Mutating a nanobody against a bacterial GAF domain

The target, a bacterial GAF domain-containing protein: MTNDEKLNEFLDGVEGDSFREQCESMCGALREWSPHYDWVGFYWLKTDHLTLGAWSGEQATEHTRIPVSEGICGAAIREGKTVIVDDVQKDDRYLACFLSTRAEIVVPIFDKKNRLIGEIDIDSKQAGAFTDEDRQFLEALAKHVGSLKSGKA

The starting nanobody: QVQLVESGGGLVQPGGSLRLSCAASGFTFDVLLMGWFRQDPGKEREFVAALSSDGSSPAYADSVKGRFTISRDNAKNTLYLQMNNPKPEDTAVYYCARWDVGKDEDYAYAEIYWGQGTQVTVSS

Predicted starting complex, target first:
């Protein structure tokens, strides 16, 4: 199955009337499709920080507002690309949300004009959980989400 | 429109030093981040260093920590990269980058601007 076909199938299952509701549905669906995605959230850019939007997981995070200078989320902004950490226990940038987290992927979201507006953040209890296949799919999803938000979804 | 112009590149000996400058013109909204990236021929652009808009929060790629220092002069609207003890693997085109914050009615965004690049060559 191509990445485009996989994305279309995933999006066919997304529910919700509002952008927020659709993002909540996406977070839940990501965890159903990929059981090693233990927490999924969307963060949206404000002036100098990221603010938590929709999410799904067993627990709420305490990191509802993350300065762009901190964490793996901040690194994705500063580097302008997806950041994958195979083992957060060995990464000095990690902001400890959950004691059980071992791996993290953060995927920036760009709007239709290729401007940064937010990111998808996923935690896993499995070290090395995120592959290049995960990255490619999540980057395609992030592009779609960015288009929805800039198109007034 | 924002224009970023790098200068200060050139040939340097291993263990020497070089200081890159990036002058910005054509102001837009608030600056989120400023940074330096570099690119080898045939490779993707890689992060080198970044600095928060108030100059208080530098970040560095592991490969340059302890050797390079990022700083700014707000009065001159200029970003610097001090390259101490350069190594042959630091040879690259160095790009200045700036993320400026903007707002649509419904959301905030950051827009990146790139300079044209300046060549740094560390002799082997």
């Amino acid at each position: 199955m191509t990445n485009d076909e996989k994305l279309n199938e995933f999006l066919d299952g997304v529910e919700g009337d509002s952008f927020r509701e659709q993002c909540e549905s996406m977070c839940g669906a990501l965890r159903e499709w990929s059981p090693h995605y233990d927490w999924v959230g969307f963060y949206w850019l404000k002036t100098d920080h990221l603010t938590l939007g929709a999410w799904s997981g067993e627990q709420a995070t305490e990191h509802t507002r993350i300065p762009v200078s901190e964490g793996i989320c901040g690194a994705a902004i500063r580097e302008g690309k997806t950041v994958i950490v195979d083992d957060v226990q060995k990464d000095d940038r990690y902001l400890a949300c959950f004691l059980s987290t071992r791996a993290e992927i953060v995927v920036p979201i760009f709007d239709k004009k290729n401007r940064l507006i937010g990111e998808i953040d996923i935690d896993s209890k499995q070290a090395g959980a995120f592959t290049d296949e995960d990255r490619q799919f999540l980057e395609a999803l992030a592009k779609h989400v960015g288009s929805l938000k800039s198109g007034k979804a | 429109q924002v224009q970023l112009v790098e200068s200060g590149g050139g040939l340097v000996q291993p263990g020497g030093s070089l200081r890159l400058s990036c002058a910005a013109s054509g102001f837009t909204f608030d600056v989120l981040l400023m940074g330096w990236f570099r690119q080898d021929p045939g490779k993707e652009r890689e992060f080198v260093a970044a600095l928060s808009s108030d100059g208080s929060s530098p970040a560095y790629a592991d490969s340059v920590k302890g050797r390079f220092t990022i700083s700014r002069d707000n009065a001159k609207n200029t970003l610097y990269l001090q390259m101490n003890n350069p190594k042959p693997e630091d040879t690259a085109v160095y790009y200045c980058a700036r993320w400026d914050v903007g707002k649509d009615e419904d959301y905030a965004y950051a827009e990146i601007y790139w300079g044209q690049g300046t060549q740094v060559t560390v002799s082997s």

Residues are numbered sequentially along each chain, not by an antibody scheme. In the starting model, the binder's CDR3 lay along the target's strand residues Arg115, Leu116 and Ile117, reaching Thr47 on one side and helical Lys149 and Ser150 on the other. CDR1, CDR2 and framework residues covered the target's helical Arg78 and Glu79, with CDR1 also touching Asp48 and Val68.

All structures and binding outcomes here were computed, and none was measured. Each step mutated the parent, meaning the best design up to that point.

Step 1. Ala108→Trp replaced a CDR3 residue that only grazed the target's Leu45, Lys46, Leu116 and Ile117. The predicted verdict for binding was an improvement, and this became the parent. Trp108 packed against Leu45, Lys46 and Thr47, probably covering surface that a methyl group left exposed. The binder's Tyr109 lost its hydrogen bond to target Arg115.

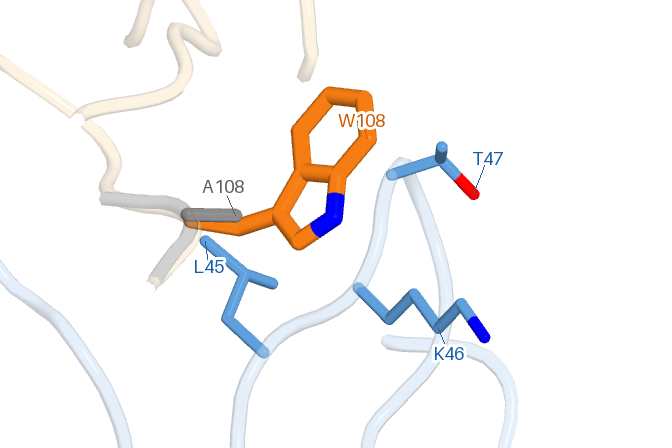
Ala108→Trp beside Leu45, Lys46 and Thr47, with the old side chain gray, the new one orange and target residues blue. Only one of the repeated predictions is pictured each time, with dashes for its possible hydrogen bonds; only those that persist from model to model count as bonds in the text.

Step 2. Tyr109→Phe removed the hydroxyl from a CDR3 ring resting on target Arg115. The mutant was expected to bind about as well as the parent, which stayed. Phenylalanine kept the packing, suggesting that the hydroxyl contributed little.

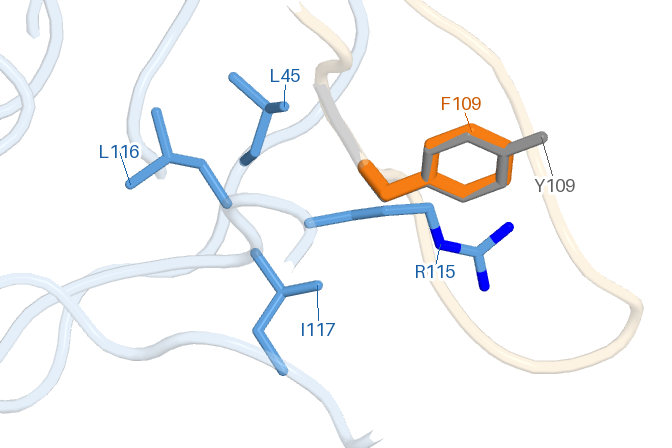
Tyr109→Phe near the target's Leu45, Arg115, Leu116 and Ile117.

Step 3. Leu33→Val, Ser57→Asn and Ala110→Ile came together. In CDR1, Leu33 had packed on the target's Val68 and Arg78; in CDR2, Ser57 had brushed Ser69; in CDR3, Ala110 had made a backbone hydrogen bond with Leu116. Against the parent, the trio lowered predicted affinity and was dropped. Asn57 hydrogen-bonded to Ser69, and Ile110 added packing on Leu45 and Leu116. But Val33 lost Val68, while the binder's Ala59 and Glu111 came off Arg78 and Arg115, respectively. Those losses may have outweighed the gains, though no single mutation could be blamed.

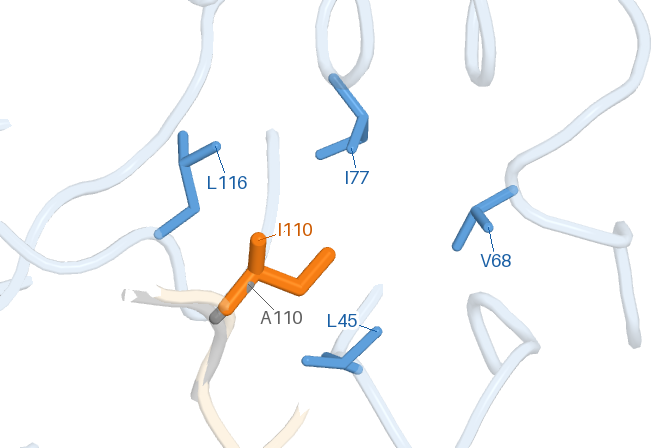
Ala110→Ile among the target's Leu45, Val68, Ile77 and Leu116.

Step 4. Tyr107→Leu changed a CDR3 residue that hydrogen-bonded to target Asp111 and packed on it, Ile117, Lys149 and Ser150. The computed verdict was essentially no change, so the parent remained. Leucine gave up Asp111 but kept the other packing. Nonpolar bulk apparently mattered more here than the hydrogen bond.

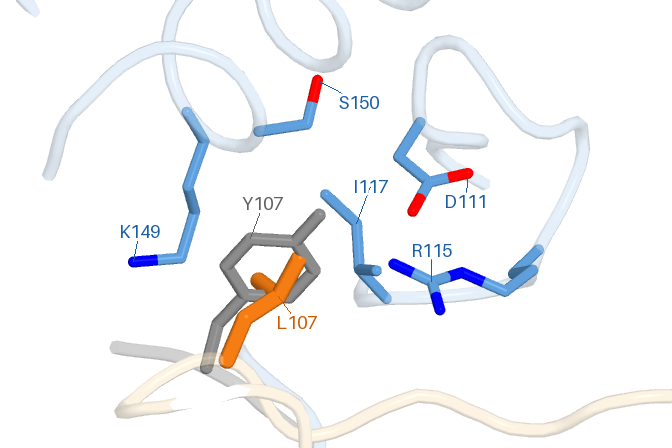
Tyr107→Leu with the target's Asp111, Arg115, Ile117, Lys149 and Ser150.

Step 5. Ser57→Arg put a long, positive side chain where serine had scarcely reached target Ser69. This mutant was predicted to bind much as the parent did, and was not kept. Arg57 hydrogen-bonded to Ser69 and formed a salt bridge with Glu70. Polar pairs on an exposed loop often earn little, because water already satisfies both partners.

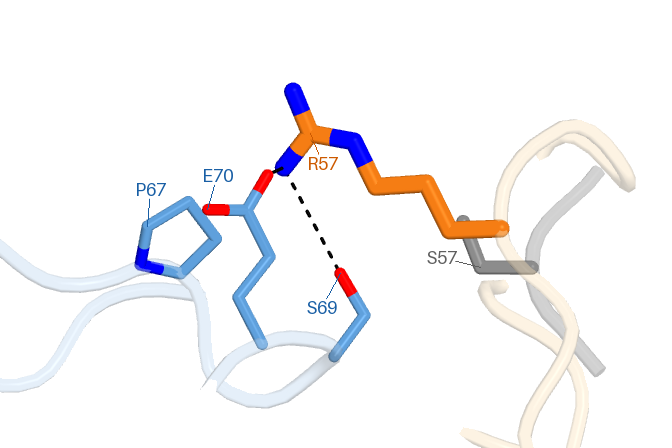
Ser57→Arg next to the target's Pro67, Ser69 and Glu70.

Step 6. Ala110→Pro altered the residue whose backbone paired with target Leu116. Relative to the parent, it cut predicted affinity sharply and was discarded. No reliable bound arrangement emerged. Proline lacks an amide hydrogen and restricts the backbone, so it probably disrupted the pairing with the target's strand.

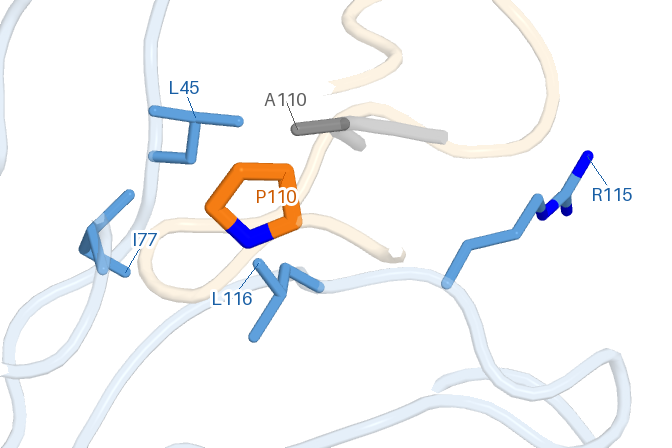
Ala110→Pro laid onto the parent's pose, near the target's Leu45, Ile77, Arg115 and Leu116.

Step 7. Glu105→Asp shortened a CDR3 residue with no consistent target contact. The modelled verdict was little or no change, and the parent stood. Aspartate found no steady partner either, as one might expect when the same charge stays outside the interface.

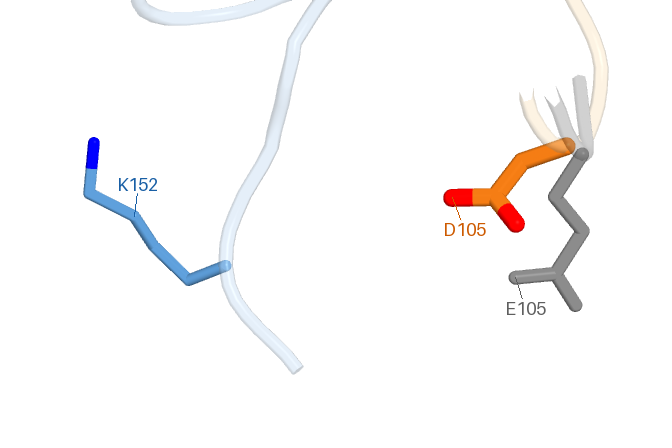
Glu105→Asp shown with the target's Lys152.

Step 8. Asp30→Ser, Trp108→Thr and Ala110→Ile were combined. Asp30, in CDR1, had no steady contact, Trp108 covered the target's Leu45, Lys46 and Thr47, and Ala110 paired with Leu116. The mutant was expected to bind about like the parent, which was retained. Ser30 stayed free, Thr108 lost Thr47, and Ile110 packed on Leu45 and Leu116. Elsewhere, the binder's Lys65, Trp99 and Tyr109 gained polar bonds, while its Leu32 and Ala50 lost packing. Isoleucine may have offset the smaller residue at 108, but the effects could not be separated.

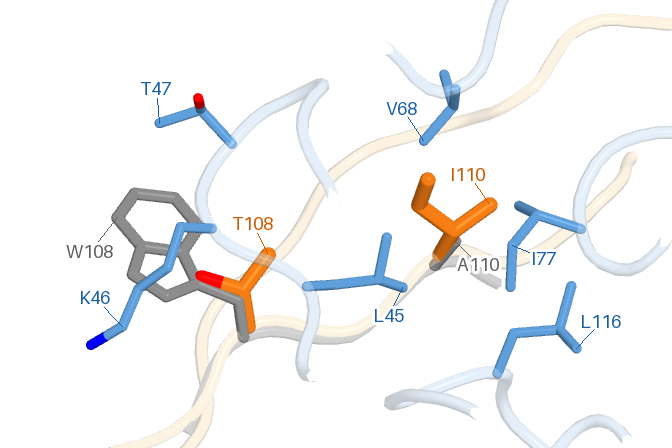
Trp108→Thr and Ala110→Ile with the target's Leu45, Lys46, Thr47, Val68, Ile77 and Leu116.

Step 9. Trp99→Tyr, Asp104→Glu and Glu111→Gln all fell in CDR3. Trp99 had packed on target Arg78, while Asp104 formed a salt bridge with Arg115 and Glu111 leaned against it. With the parent as baseline, the set raised predicted affinity, and all three were carried forward. Tyr99 hydrogen-bonded to the backbone of Arg78 and packed on Leu116. Glu104 and Gln111 preserved their predecessors' contacts, and the binder's Tyr109 regained its bond to Arg115. Tyrosine's hydroxyl was a plausible contributor, but no mutation was tested alone.

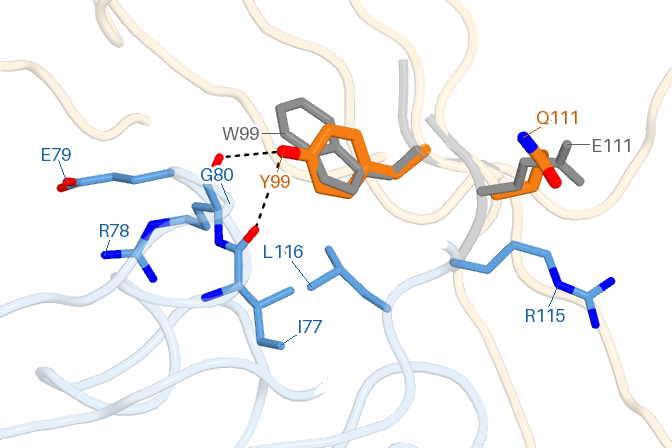
Trp99→Tyr and Glu111→Gln near the target's Ile77, Arg78, Glu79, Gly80, Arg115 and Leu116.

Step 10. Tyr109→Phe was tried again, now that the tyrosine both packed on and hydrogen-bonded to target Arg115. The predicted verdict was no appreciable change, leaving the parent in place. Phe109 kept only the packing, so even an engaged hydroxyl seemed dispensable.

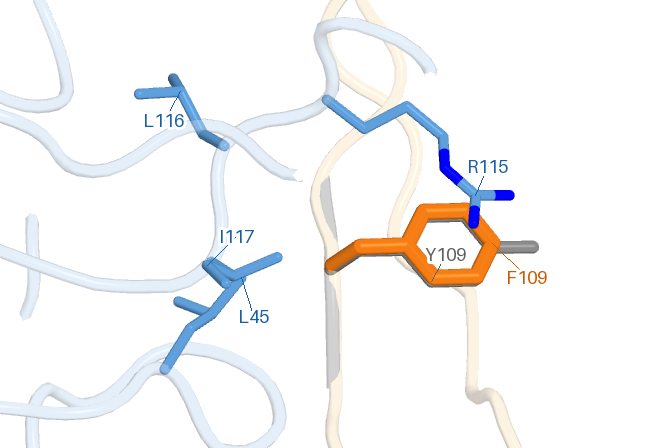
Tyr109→Phe beside the target's Leu45, Arg115, Leu116 and Ile117.

Step 11. Tyr99→Trp and Trp108→Ala restored starting residues, alongside Ala110→Val. Tyr99 had touched the target's Arg78 backbone and Leu116, Trp108 had covered Leu45 through Thr47, and Ala110 had paired with Leu116. The mutant was predicted to bind less tightly than the parent and was set aside. Trp99 bonded to the Ile77 backbone and packed on Arg78, which the binder's Ala50 left. Val110 packed on Leu45 and Leu116, but Ala108 made only glancing contact. Given step 1, losing Trp108 likely explained part of the decline.

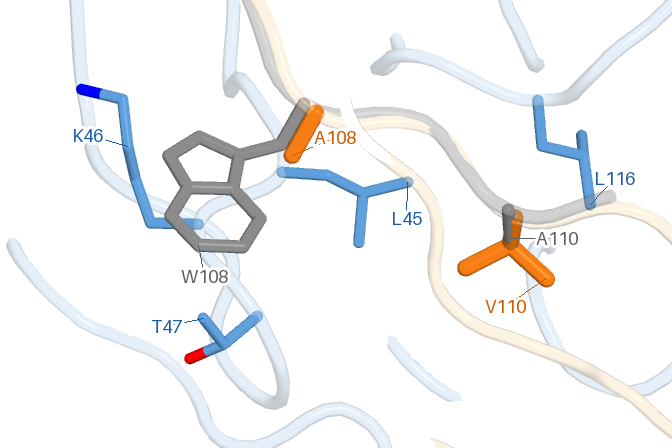
Trp108→Ala and Ala110→Val with the target's Leu45, Lys46, Thr47 and Leu116.

Step 12. Tyr107→Asp placed a short acid where the ring had met the target's Asp111, Ile117, Lys149 and Ser150. Compared with the parent, predicted affinity fell steeply, and the mutation was rejected. Asp107 formed a salt bridge with Lys149 but lost tyrosine's packing and hydrogen bond. Another new bridge, from binder Glu104 to target Lys113, was no rescue. Since leucine had been tolerated, lost nonpolar cover was the likely cost, perhaps compounded by repulsion from Asp111.

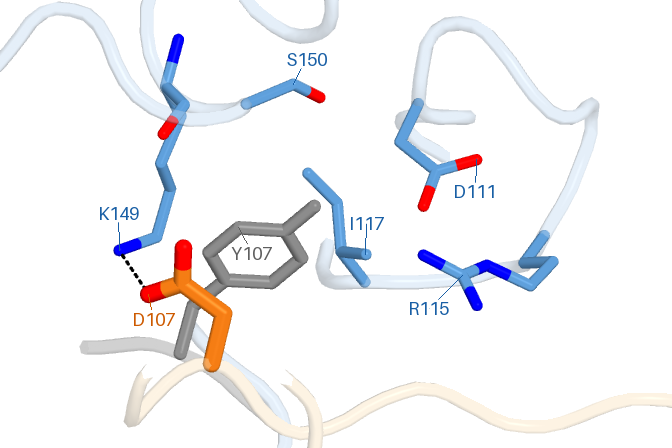
Tyr107→Asp facing the target's Asp111, Arg115, Ile117, Lys149 and Ser150.

Step 13. Ala110→Ile was now made alone, at the backbone pairing with target Leu116. The computed verdict for binding was an improvement, and this became the parent. Ile110 kept the pairing and packed on Leu45, Val68 and Leu116, apparently filling a hydrophobic space too large for alanine. The binder's Phe47 and Tyr99 settled on Arg78 and its Lys65 bridged to Asp92, while Leu32 left Asp48 and Val68, and Tyr99 left Leu116. In steps 3 and 8, companion mutations or the different parent may have hidden the benefit.

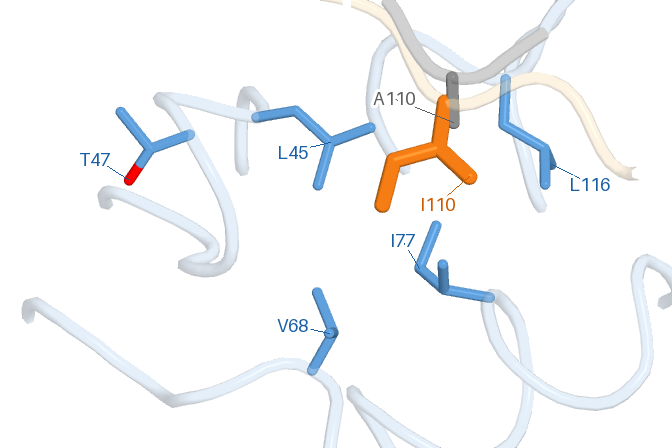
Ala110→Ile surrounded by the target's Leu45, Thr47, Val68, Ile77 and Leu116.

Step 14. Ser52→Asp, Tyr109→Glu and Ile110→Pro arrived together. Ser52, in CDR2, had skimmed target Ser69, Tyr109 had held Arg115, and Ile110 had supplied hydrophobic packing and the backbone bond to Leu116. The mutant was expected to bind far more weakly than the parent and was abandoned. It could not be placed on the target with confidence. Proline alone had done the same in step 6, making it the likely cause and leaving the acids' effects unknown.

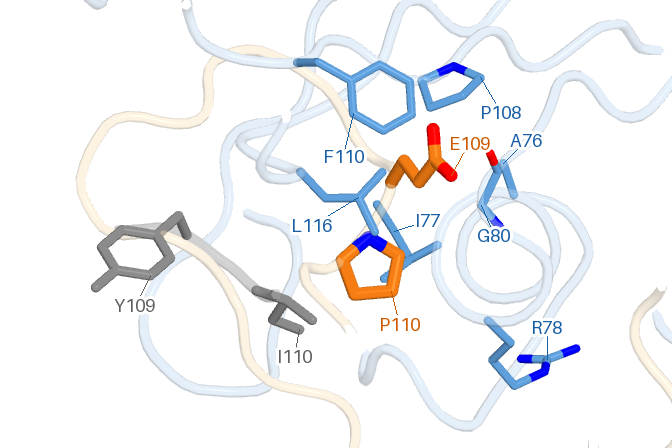
Ile110→Pro and Tyr109→Glu laid onto the parent's pose, near the target's Ala76, Ile77, Arg78, Gly80, Pro108, Phe110 and Leu116.

Step 15. Ser52→Trp, Tyr107→Phe and Ile112→Leu were introduced at once. Ser52 had lightly touched target Ser69, Tyr107 had bonded to Asp111 and packed around Ile117, and Ile112, in CDR3, had rested on Leu116. Against the parent, they greatly lowered predicted affinity and were not kept. Trp52 packed on Asp48, Val68 and Ser69, Phe107 lost Asp111, and Leu112 hardly reached Leu116. The binder's Lys65 salt bridge and Tyr109 hydrogen bond also vanished. Because leucine had been tolerated at 107, crowding by Trp52 or looser packing at 112 seemed likelier causes, though neither was isolated.

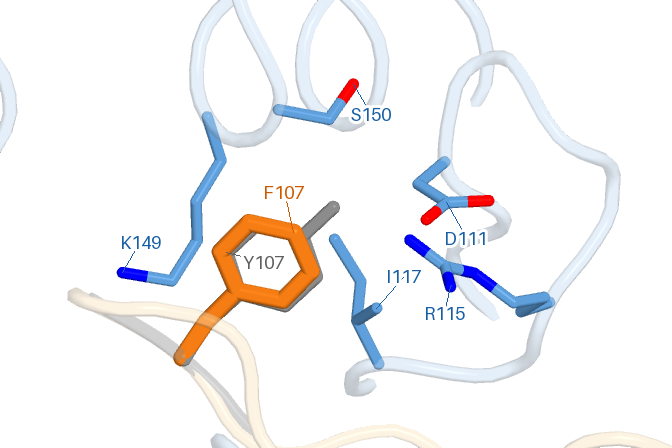
Tyr107→Phe with the target's Asp111, Arg115, Ile117, Lys149 and Ser150.

Step 16. Trp108→Leu shrank the side chain lying across the target's Leu45, Lys46 and Thr47. The predicted verdict was impaired binding, so tryptophan stayed. Leu108 kept Lys46 and Thr47 but missed Leu45, and the binder's Ile112 lost Leu116. A broad ring probably spanned this patch better than a smaller aliphatic group could.

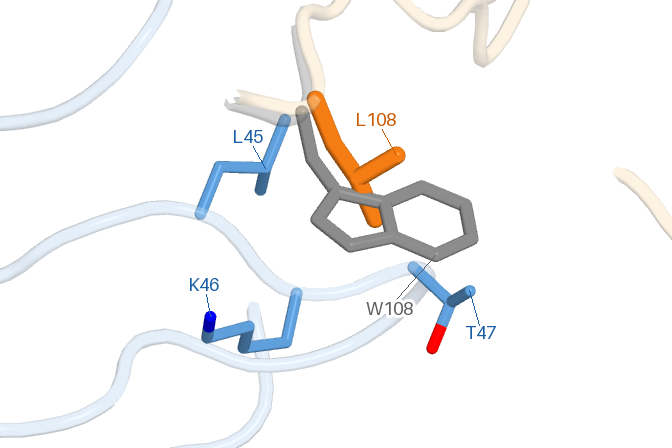
Trp108→Leu against the target's Leu45, Lys46 and Thr47.

Step 17. Leu33→Glu added a negative charge to a CDR1 position packed on target Arg78. The mutant was predicted to bind much less tightly than the parent, which remained. Glu33 still packed on Arg78 but formed no salt bridge. The contacts did not explain so large a drop, though partly burying an unpaired charge could have been costly.

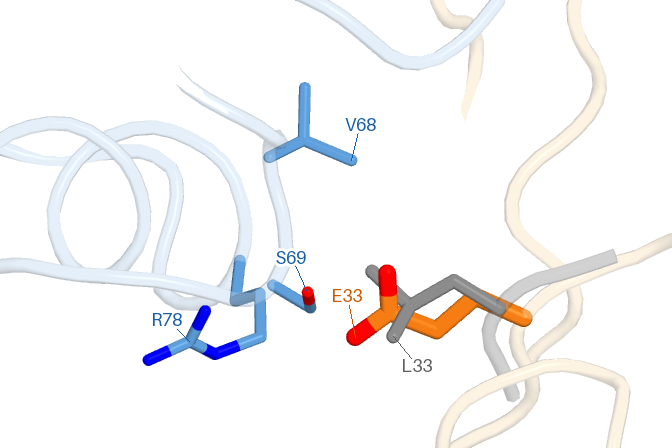
Leu33→Glu near the target's Val68, Ser69 and Arg78.

The best design came from step 13 and carried Trp99→Tyr, Asp104→Glu, Ala108→Trp, Ala110→Ile and Glu111→Gln. Its interface was modelled with confidence, and it was predicted to bind far better than the starting nanobody.

Its sequence: QVQLVESGGGLVQPGGSLRLSCAASGFTFDVLLMGWFRQDPGKEREFVAALSSDGSSPAYADSVKGRFTISRDNAKNTLYLQMNNPKPEDTAVYYCARYDVGKEEDYWYIQIYWGQGTQVTVSS

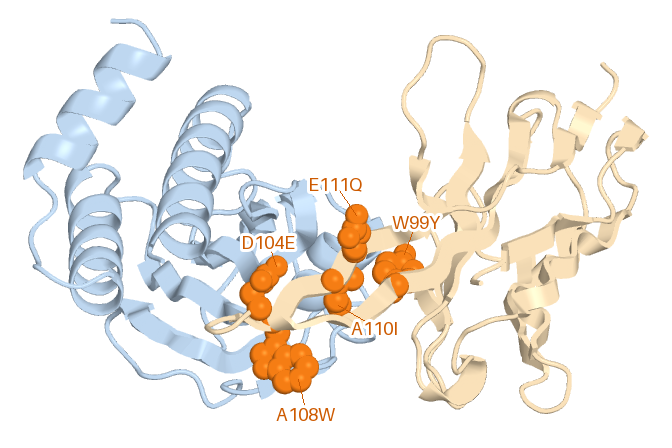
The final complex, with the target pale blue, the binder pale orange and side chains that differ from the start as orange spheres.

For this target, the predictions favored a CDR3 that paired its backbone with Leu116 and covered the nearby nonpolar surface. Binder position 110 did best with isoleucine, reaching the target's Leu45, Val68 and Leu116. Position 108 favored a broad tryptophan across Leu45, Lys46 and Thr47. Position 107 needed nonpolar bulk against Ile117, Lys149 and Ser150, and 109 accepted tyrosine or phenylalanine against Arg115. Neither hydroxyl appeared essential.

Around that core, the binder's Leu33, Phe37 and Phe47 covered the Arg78 and Glu79 patch, and Ile112 rested on Leu116. Tyr99 at Arg78, with Glu104 and Gln111 at Arg115, was favored as a set. The predictions argued against proline at 110, smaller residues at 108, and acids at 33 or 107, even beside a positive target residue. New salt bridges at the rim brought no clear predicted gain, whereas the single mutations that helped both added close packing.